# Designing a minibinder for a DUF4468 domain-containing protein

The target is a DUF4468 domain-containing protein.

Target sequence: MKLFLSIFLFLSLSNSPEIADIRKMYSSVVISEGNAKEFASKLANIENEDNKTLVAYKGASIVIMSRYKKEISEKSKNFKVGAKMIEFAVTSEPNNIEIRLIRLSIQEKAPKIVNYNKNKKEDKDFLLDHYKEQSGNLKAYIKNFMLQSKSFSTAEKQTIN

Starting binder: MTYEEFKRELFNELKSMDDEEVLKKLDEVEEEVRNSDLSEEEKELALEVIEGFREFIESYSPN

Here is the predicted structure of the unmutated complex.
Amino acid sequence: MKLFLSIFLFLSLSNSPEIADIRKMYSSVVISEGNAKEFASKLANIENEDNKTLVAYKGASIVIMSRYKKEISEKSKNFKVGAKMIEFAVTSEPNNIEIRLIRLSIQEKAPKIVNYNKNKKEDKDFLLDHYKEQSGNLKAYIKNFMLQSKSFSTAEKQTIN
Amino acid sequence: MTYEEFKRELFNELKSMDDEEVLKKLDEVEEEVRNSDLSEEEKELALEVIEGFREFIESYSPN
Repeated sequence: MKLFLSIFLFLSLSNSPEIADIRKMYSSVVISEGNAKEFASKLANIENEDNKTLVAYKGASIVIMSRYKKEISEKSKNFKVGAKMIEFAVTSEPNNIEIRLIRLSIQEKAPKIVNYNKNKKEDKDFLLDHYKEQSGNLKAYIKNFMLQSKSFSTAEKQTIN
Repeated sequence: MTYEEFKRELFNELKSMDDEEVLKKLDEVEEEVRNSDLSEEEKELALEVIEGFREFIESYSPN
């Protein structure tokens, strides 16, 4: 009986979404509602107590899905819910570069009227300051984001090649 | 009337509308503002709020 409980617990932990897979899906969420729904579905069971990078991606998924709400009040409500979750992730792990990238990616495209744009310079500077310390697939991911983002000047993009 | 006061009042009028209804209402409010007795500064402020809501709908429209 106790052995079955131990096996069940290990299987539950191994079913968490892999951050690398979520990161890959994030690159295509703006292409279609179908892609956005699939991304949100992979994150459906993530809660604030989980890995903070996944919490930030869940917040981003809620912001992105707010686009597809029918009423303007529901768009606004869901945007705020997602933004608060991103802010919780940043507060929990302020030096996590991937979480800073996620917040910048949302704030740089947010409509001005929702007032979620106050951290763009801060997060841009953080990415520039800490990019070279990164390695592996995460570094390549951050490089691609920075090169494609309008938040970075041509001169800034040249410093990361 | 301040930017935030106009924004709040307009949002309350729009909040239960869908995208098409919001855009139509924004066109109506814009015409009313342009034809009003408001000062030039007040018109600019109101038009900025209207464009902010238009951006919210158009930037976030699934189409």

None of these binders has been made or tested; all structures and binding effects are computed predictions.

## Round 1

What does S59T/Y60W/P62A do at the end of the binder's third helix and in the tail beyond it?

Result: Predicted binding is improved, and this becomes the working design. Binder Y60 rests against target R67, F79 and P111. The larger W60 keeps those partners, reaches V63 and K109, and hydrogen-bonds to S66. Binder T59 only grazes target P111, while A62 takes over proline's contact with target Y68. The broad indole ring is the likeliest contributor, though no swap is tried alone.

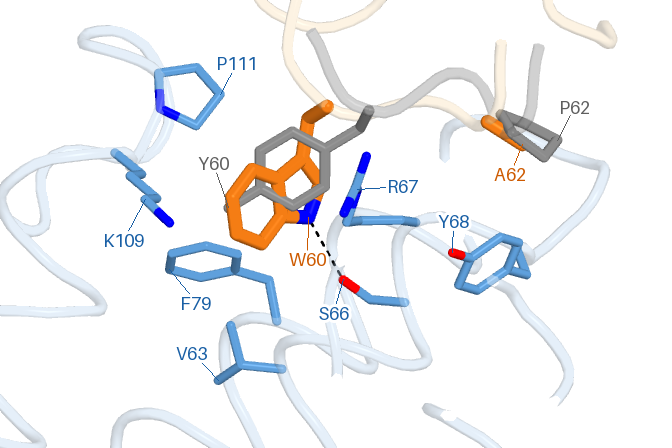
Y60W and P62A, with old side chains gray and new ones orange, near target V63, S66, R67, Y68, F79, K109 and P111 in blue. In every panel, a dashed line is a polar contact in that particular model; the description keeps to bonds found in a majority of the models.

## Round 2

How does G52M/F53L/E55W, all in the binder's third helix, fare?

Result: It is strongly disfavored by the calculation. Beforehand, binder G52 skims target I113, F53 lies against I72 and I113, and E55 meets P111. The variant cannot be placed reliably, so its contacts are unknown. Added bulk at 52 and 55 may crowd this face.

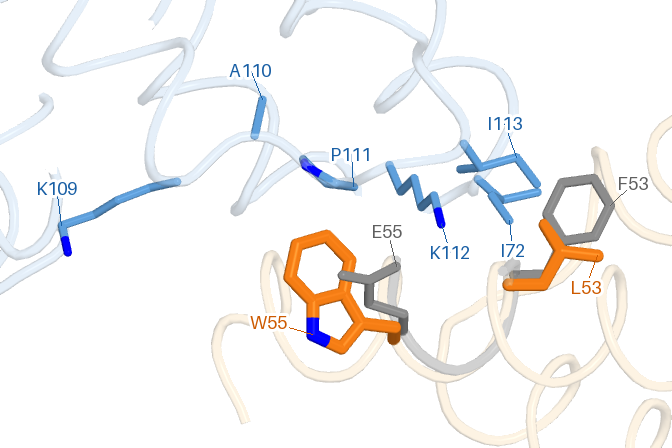
E55W and F53L with target I72 and the stretch from K109 to I113.

## Round 3

What if D18Q/D19Q/E55Y removes acidic groups from the binder's first loop, second helix and third helix?

Result: Predicted binding is greatly reduced. Binder Q18 trades contact with target K70 for a hydrogen bond to E71, and binder Y55 keeps target P111 while bonding to the K109 backbone. However, D19's salt bridge to target K75 gives way to a backbone bond with K70. Binder M17 and V22 also lose target I72, and F11 loses S73. The missing charge pair may matter, but its effect is not isolated.

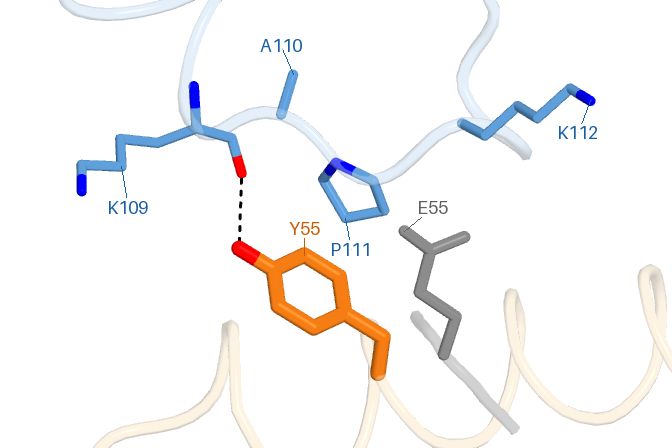
E55Y beside target K109, A110, P111 and K112.

## Round 4

What comes of adding a hydroxyl to the binder's third helix with F53Y?

Result: The swap comes out ahead in the prediction and joins the working design. Binder F53 touches target I72 and I113, whereas Y53 keeps only I113. Elsewhere, binder L14 now meets target I72, and W60 gains a backbone hydrogen bond with target R67. The benefit may come from the neighbors settling differently around the more polar ring.

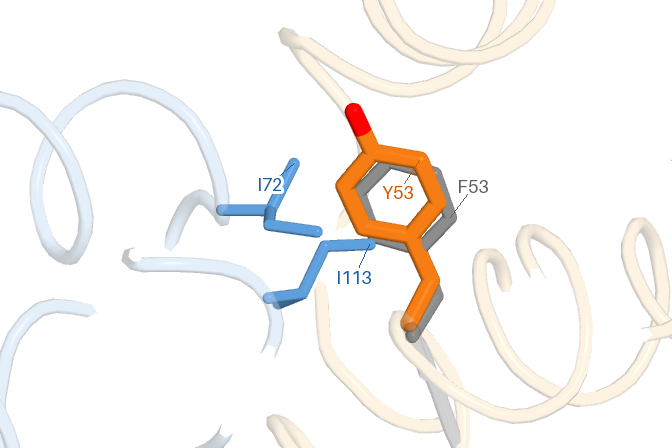
F53Y with target I72 and I113.

## Round 5

How does a small hydrophobic side chain, E55V, do in the binder's third helix?

Result: Predicted binding is reduced. Binder E55 lies against target P111 and hydrogen-bonds to the K112 backbone, while V55 makes no lasting contact. Binder F56 also loses target S76, and W60 its backbone bond with R67. Valine has no side-chain hydrogen-bond acceptor and is probably too short to reach.

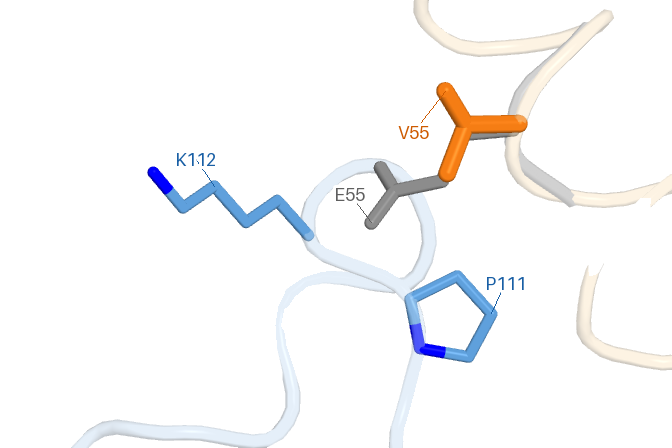
E55V next to target P111 and K112.

## Round 6

What happens with V22W/E55R/S61G, spread over the binder's second helix, third helix and tail?

Result: This variant falls far behind in the prediction, and no dependable bound arrangement emerges. In the working design, V22 touches target I72, E55 engages P111 and K112, and S61 hydrogen-bonds to K75. Crowding at 22, a positive charge near target K112 and a looser tail are all possible causes.

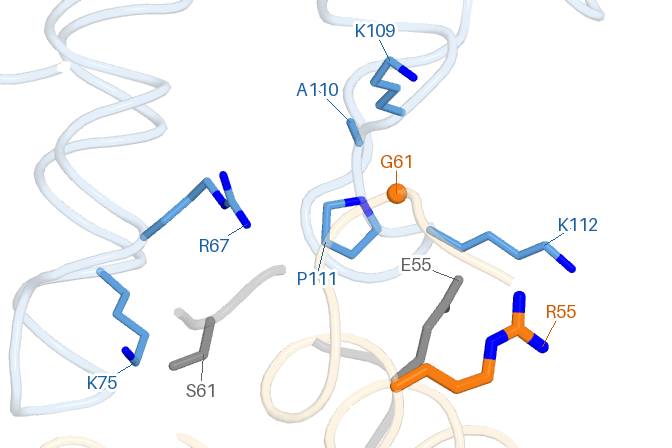
S61G and E55R, laid onto the earlier design's pose, near target R67, K75, P111 and K112.

## Round 7

What is the effect of A62V in the binder's tail?

Result: Predicted binding is essentially unchanged, and the working design keeps A62. Either residue sits against target R67 and Y68 and forms a backbone-to-backbone hydrogen bond with R67. That bond needs no particular side chain, and the extra methyl groups appear to add little.

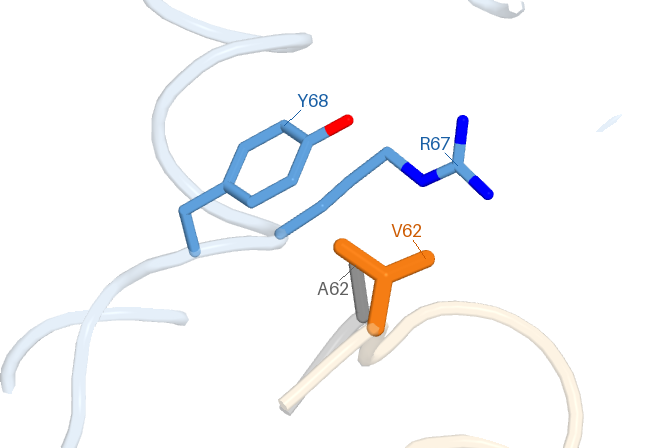
A62V beside target R67 and Y68.

## Round 8

Where does F11T/S16H/N63Y, in the binder's first helix, first loop and final position, leave the design?

Result: The calculation strongly disfavors it. Binder H16 hydrogen-bonds to target E71, which S16 hardly reaches. But T11 gives up F11's packing against target I72, S73 and S76, and Y63 loses N63's hold on target Y68 and the K69 backbone. Binder L14 and I57 also part from target I72 and K75, respectively. These losses plausibly outweigh the new bond.

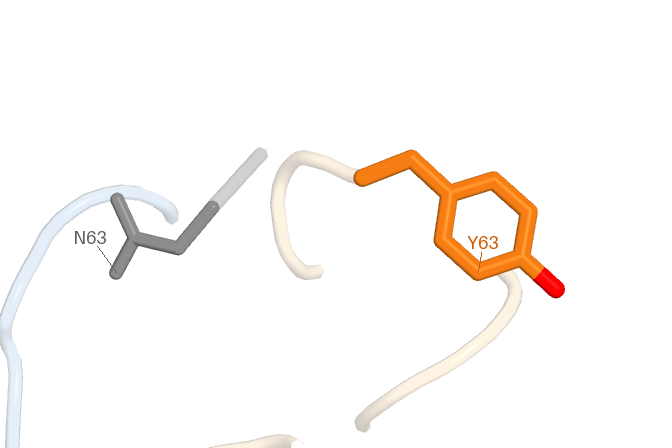
N63Y, with the old binder laid onto the new pose and no target residue near enough to draw.

## Round 9

What about F11T/K15I/F56W, in the binder's first and third helices?

Result: Predicted binding is sharply reduced. Binder T11 again lacks steady contact. I15 preserves K15's backbone bonds with target S73 and adds packing there, while W56 retains all of F56's partners. Binder L14 and I57 lose target I72, and W60 gains target A110 but loses its S66 bond. F11T is a suspect shared with round 8, though it never appears alone.

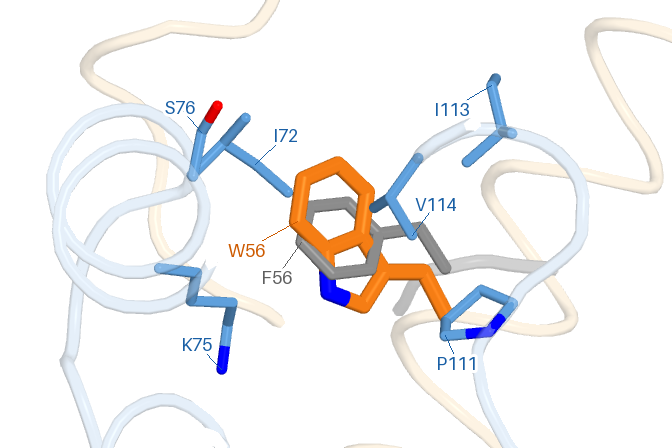
F56W among target I72, K75, S76, P111, I113 and V114.

## Round 10

How does the binder respond to Y3W/D18E/E55Y, in its first helix, first loop and third helix?

Result: It comes out far behind in the prediction. In the working design, Y3 and D18 only brush target I113 and K70, respectively, while E55 holds P111 and the K112 backbone. The variant has no trustworthy placement, so contacts cannot show which swap is responsible.

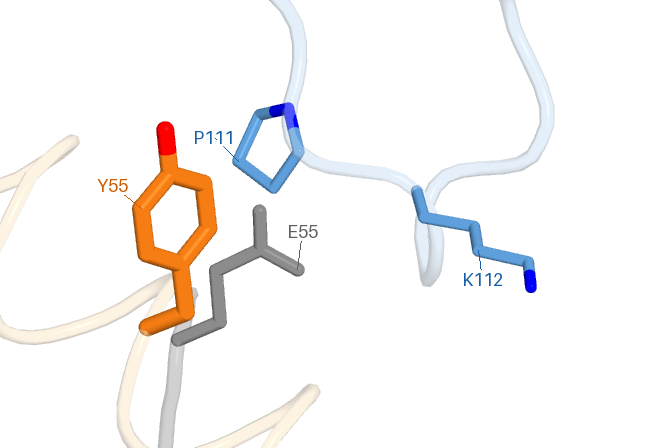
E55Y with target P111 and K112.

## Round 11

What does D18E do alone, lengthening an acidic side chain in the binder's first loop?

Result: It is disfavored by the calculation. Binder E18 rests against target K70, which D18 merely grazes, and the charge is the same. The contacts do not explain the decline.

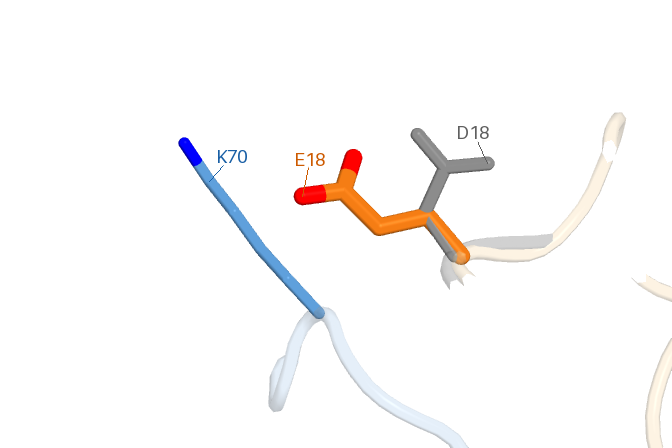
D18E beside target K70.

## Round 12

What follows when Y3F removes a hydroxyl from the binder's first helix?

Result: Predicted binding is reduced. Binder Y3 has a faint contact with target I113, and F3 has no steady one. So small a change offers no clear explanation.

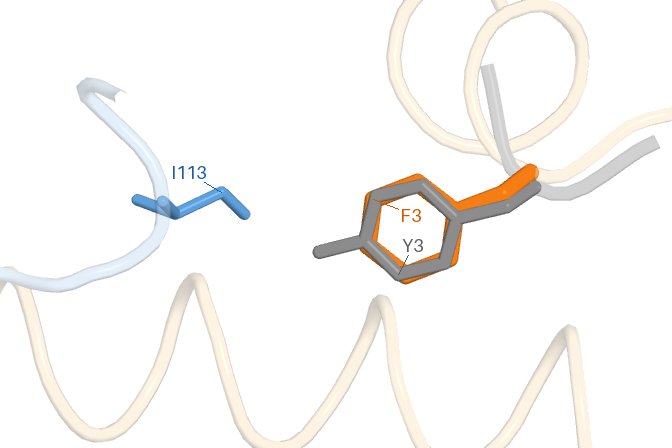
Y3F near target I113.

## Round 13

What happens when F56L exchanges a ring for a branched chain in the binder's third helix?

Result: The swap is heavily disfavored by the calculation. Binder F56 spans target I72, K75 and S76 on one helix and P111, I113 and V114 on another segment. L56 retains only P111 and I113, and the binder shifts. Its I57 loses target I72, and W60 picks up A110 but drops the S66 bond. Leucine seems too small to bridge the site fully.

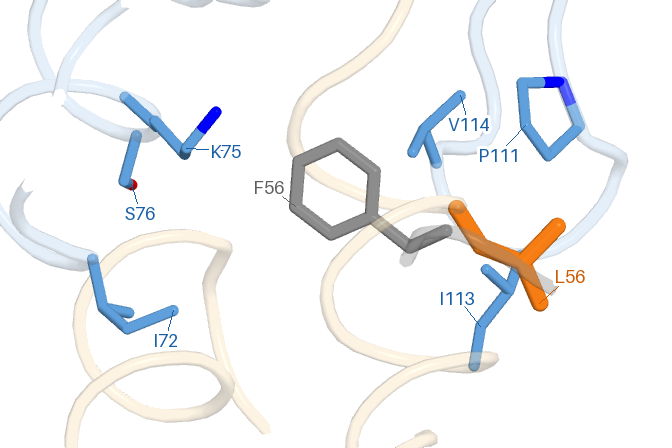
F56L amid target I72, K75, S76, P111, I113 and V114.

## Round 14

How does S16K/Y53F/F56L, in the binder's first loop and third helix, compare?

Result: It lands far behind in the prediction. Binder K16, like serine, scarcely reaches target E71. F53 regains target I72 and W60 adds A110, but L56 touches only I72 and P111. Restoring F53 apparently cannot make up for the smaller side chain at 56.

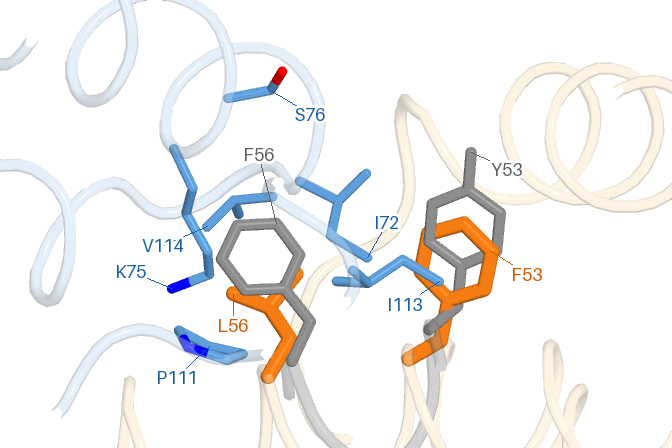
F56L and Y53F with target I72, K75, S76, P111, I113 and V114.

## Round 15

What does the flexible side chain of F56M do in the binder's third helix?

Result: Predicted binding is greatly reduced. Binder M56 keeps target I72, K75, P111 and I113 but misses S76 and V114. Binder I57 again loses target I72, and W60 its bond to S66. Together with F56L, this suggests that hydrophobicity is not enough and that phenylalanine's shape matters.

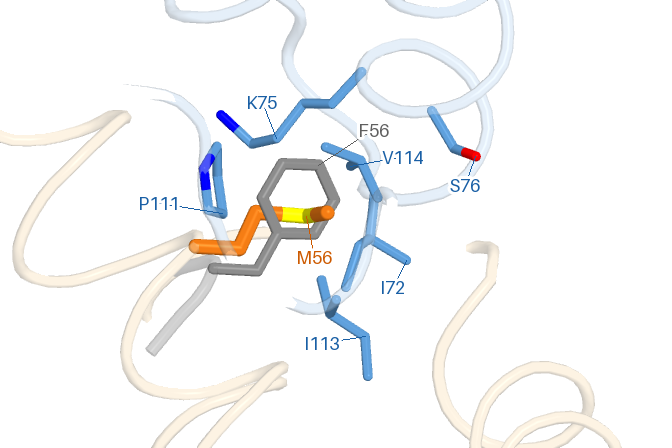
F56M surrounded by target I72, K75, S76, P111, I113 and V114.

## Round 16

What is the outcome of Y53Q/F56W/S61G, in the binder's third helix and tail?

Result: The calculation strongly disfavors this combination. Binder Q53 still meets target I113, and W56 keeps F56's partners. G61, lacking serine's hydroxyl, loses the hydrogen bond to target K75 and only skims it and R67. Binder L14 loses target I72. These losses, or a strained fit of the larger ring, could contribute.

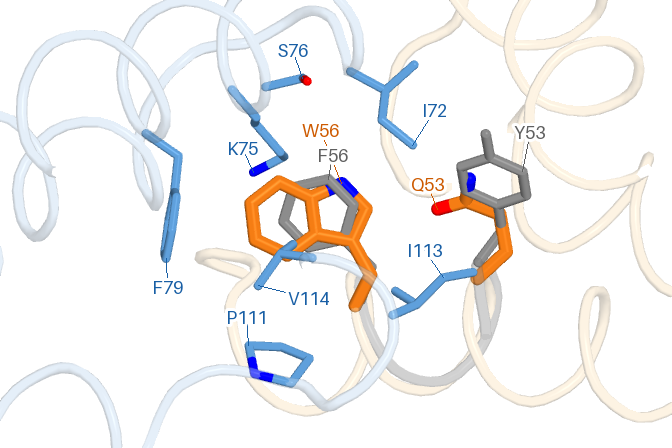
F56W and Y53Q with target I72, K75, S76, F79, P111, I113 and V114.

## Round 17

How does E55I fare in the binder's third helix?

Result: It comes out behind in the prediction. Like valine, I55 gives up glutamate's contacts with target P111 and the K112 backbone, and binder F56 loses target S76. A nonpolar side chain that branches near the backbone seems unable to replace glutamate's reach and hydrogen bonding.

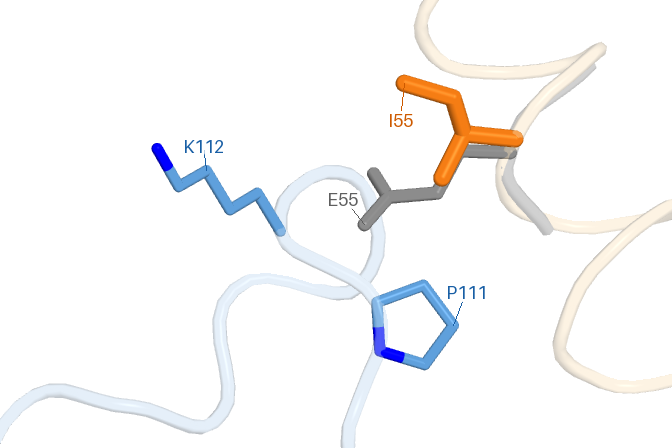
E55I beside target P111 and K112.

## The final design and what the target wants

The best design is the one from round 4. It carries F53Y/S59T/Y60W/P62A, comes out far ahead of the start in the prediction, and has a confidently modelled interface.

Final binder: MTYEEFKRELFNELKSMDDEEVLKKLDEVEEEVRNSDLSEEEKELALEVIEGYREFIETWSAN

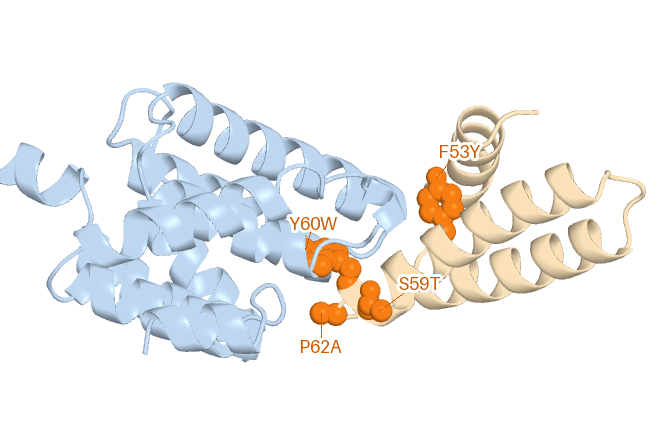
The final complex, with the target pale blue, the binder pale orange and side chains changed from the start as orange spheres.

The predictions favor an aromatic face on the binder's third helix. F56 bridges the target's I72 helix and its P111–V114 segment, and tyrosine is preferred to phenylalanine at 53, beside target I113. W60, introduced alongside other swaps, covers target V63, R67 and F79 and bonds to S66. Binder F11, L14, V22 and I57 complete a hydrophobic cluster around target I72.

Around this core, the favored design keeps polar contacts: binder E55 to the target's K112 backbone, D19 and S61 to target K75, and N63 to the target's K69 backbone. Of these, only E55 is supported by single swaps. Binder position 62 accepts alanine or valine.

The predictions argue against leucine or methionine at binder position 56, valine or isoleucine at 55, and even the conservative D18E and Y3F. F11T, F56W and S61G also deserve caution, although they appear only in combinations.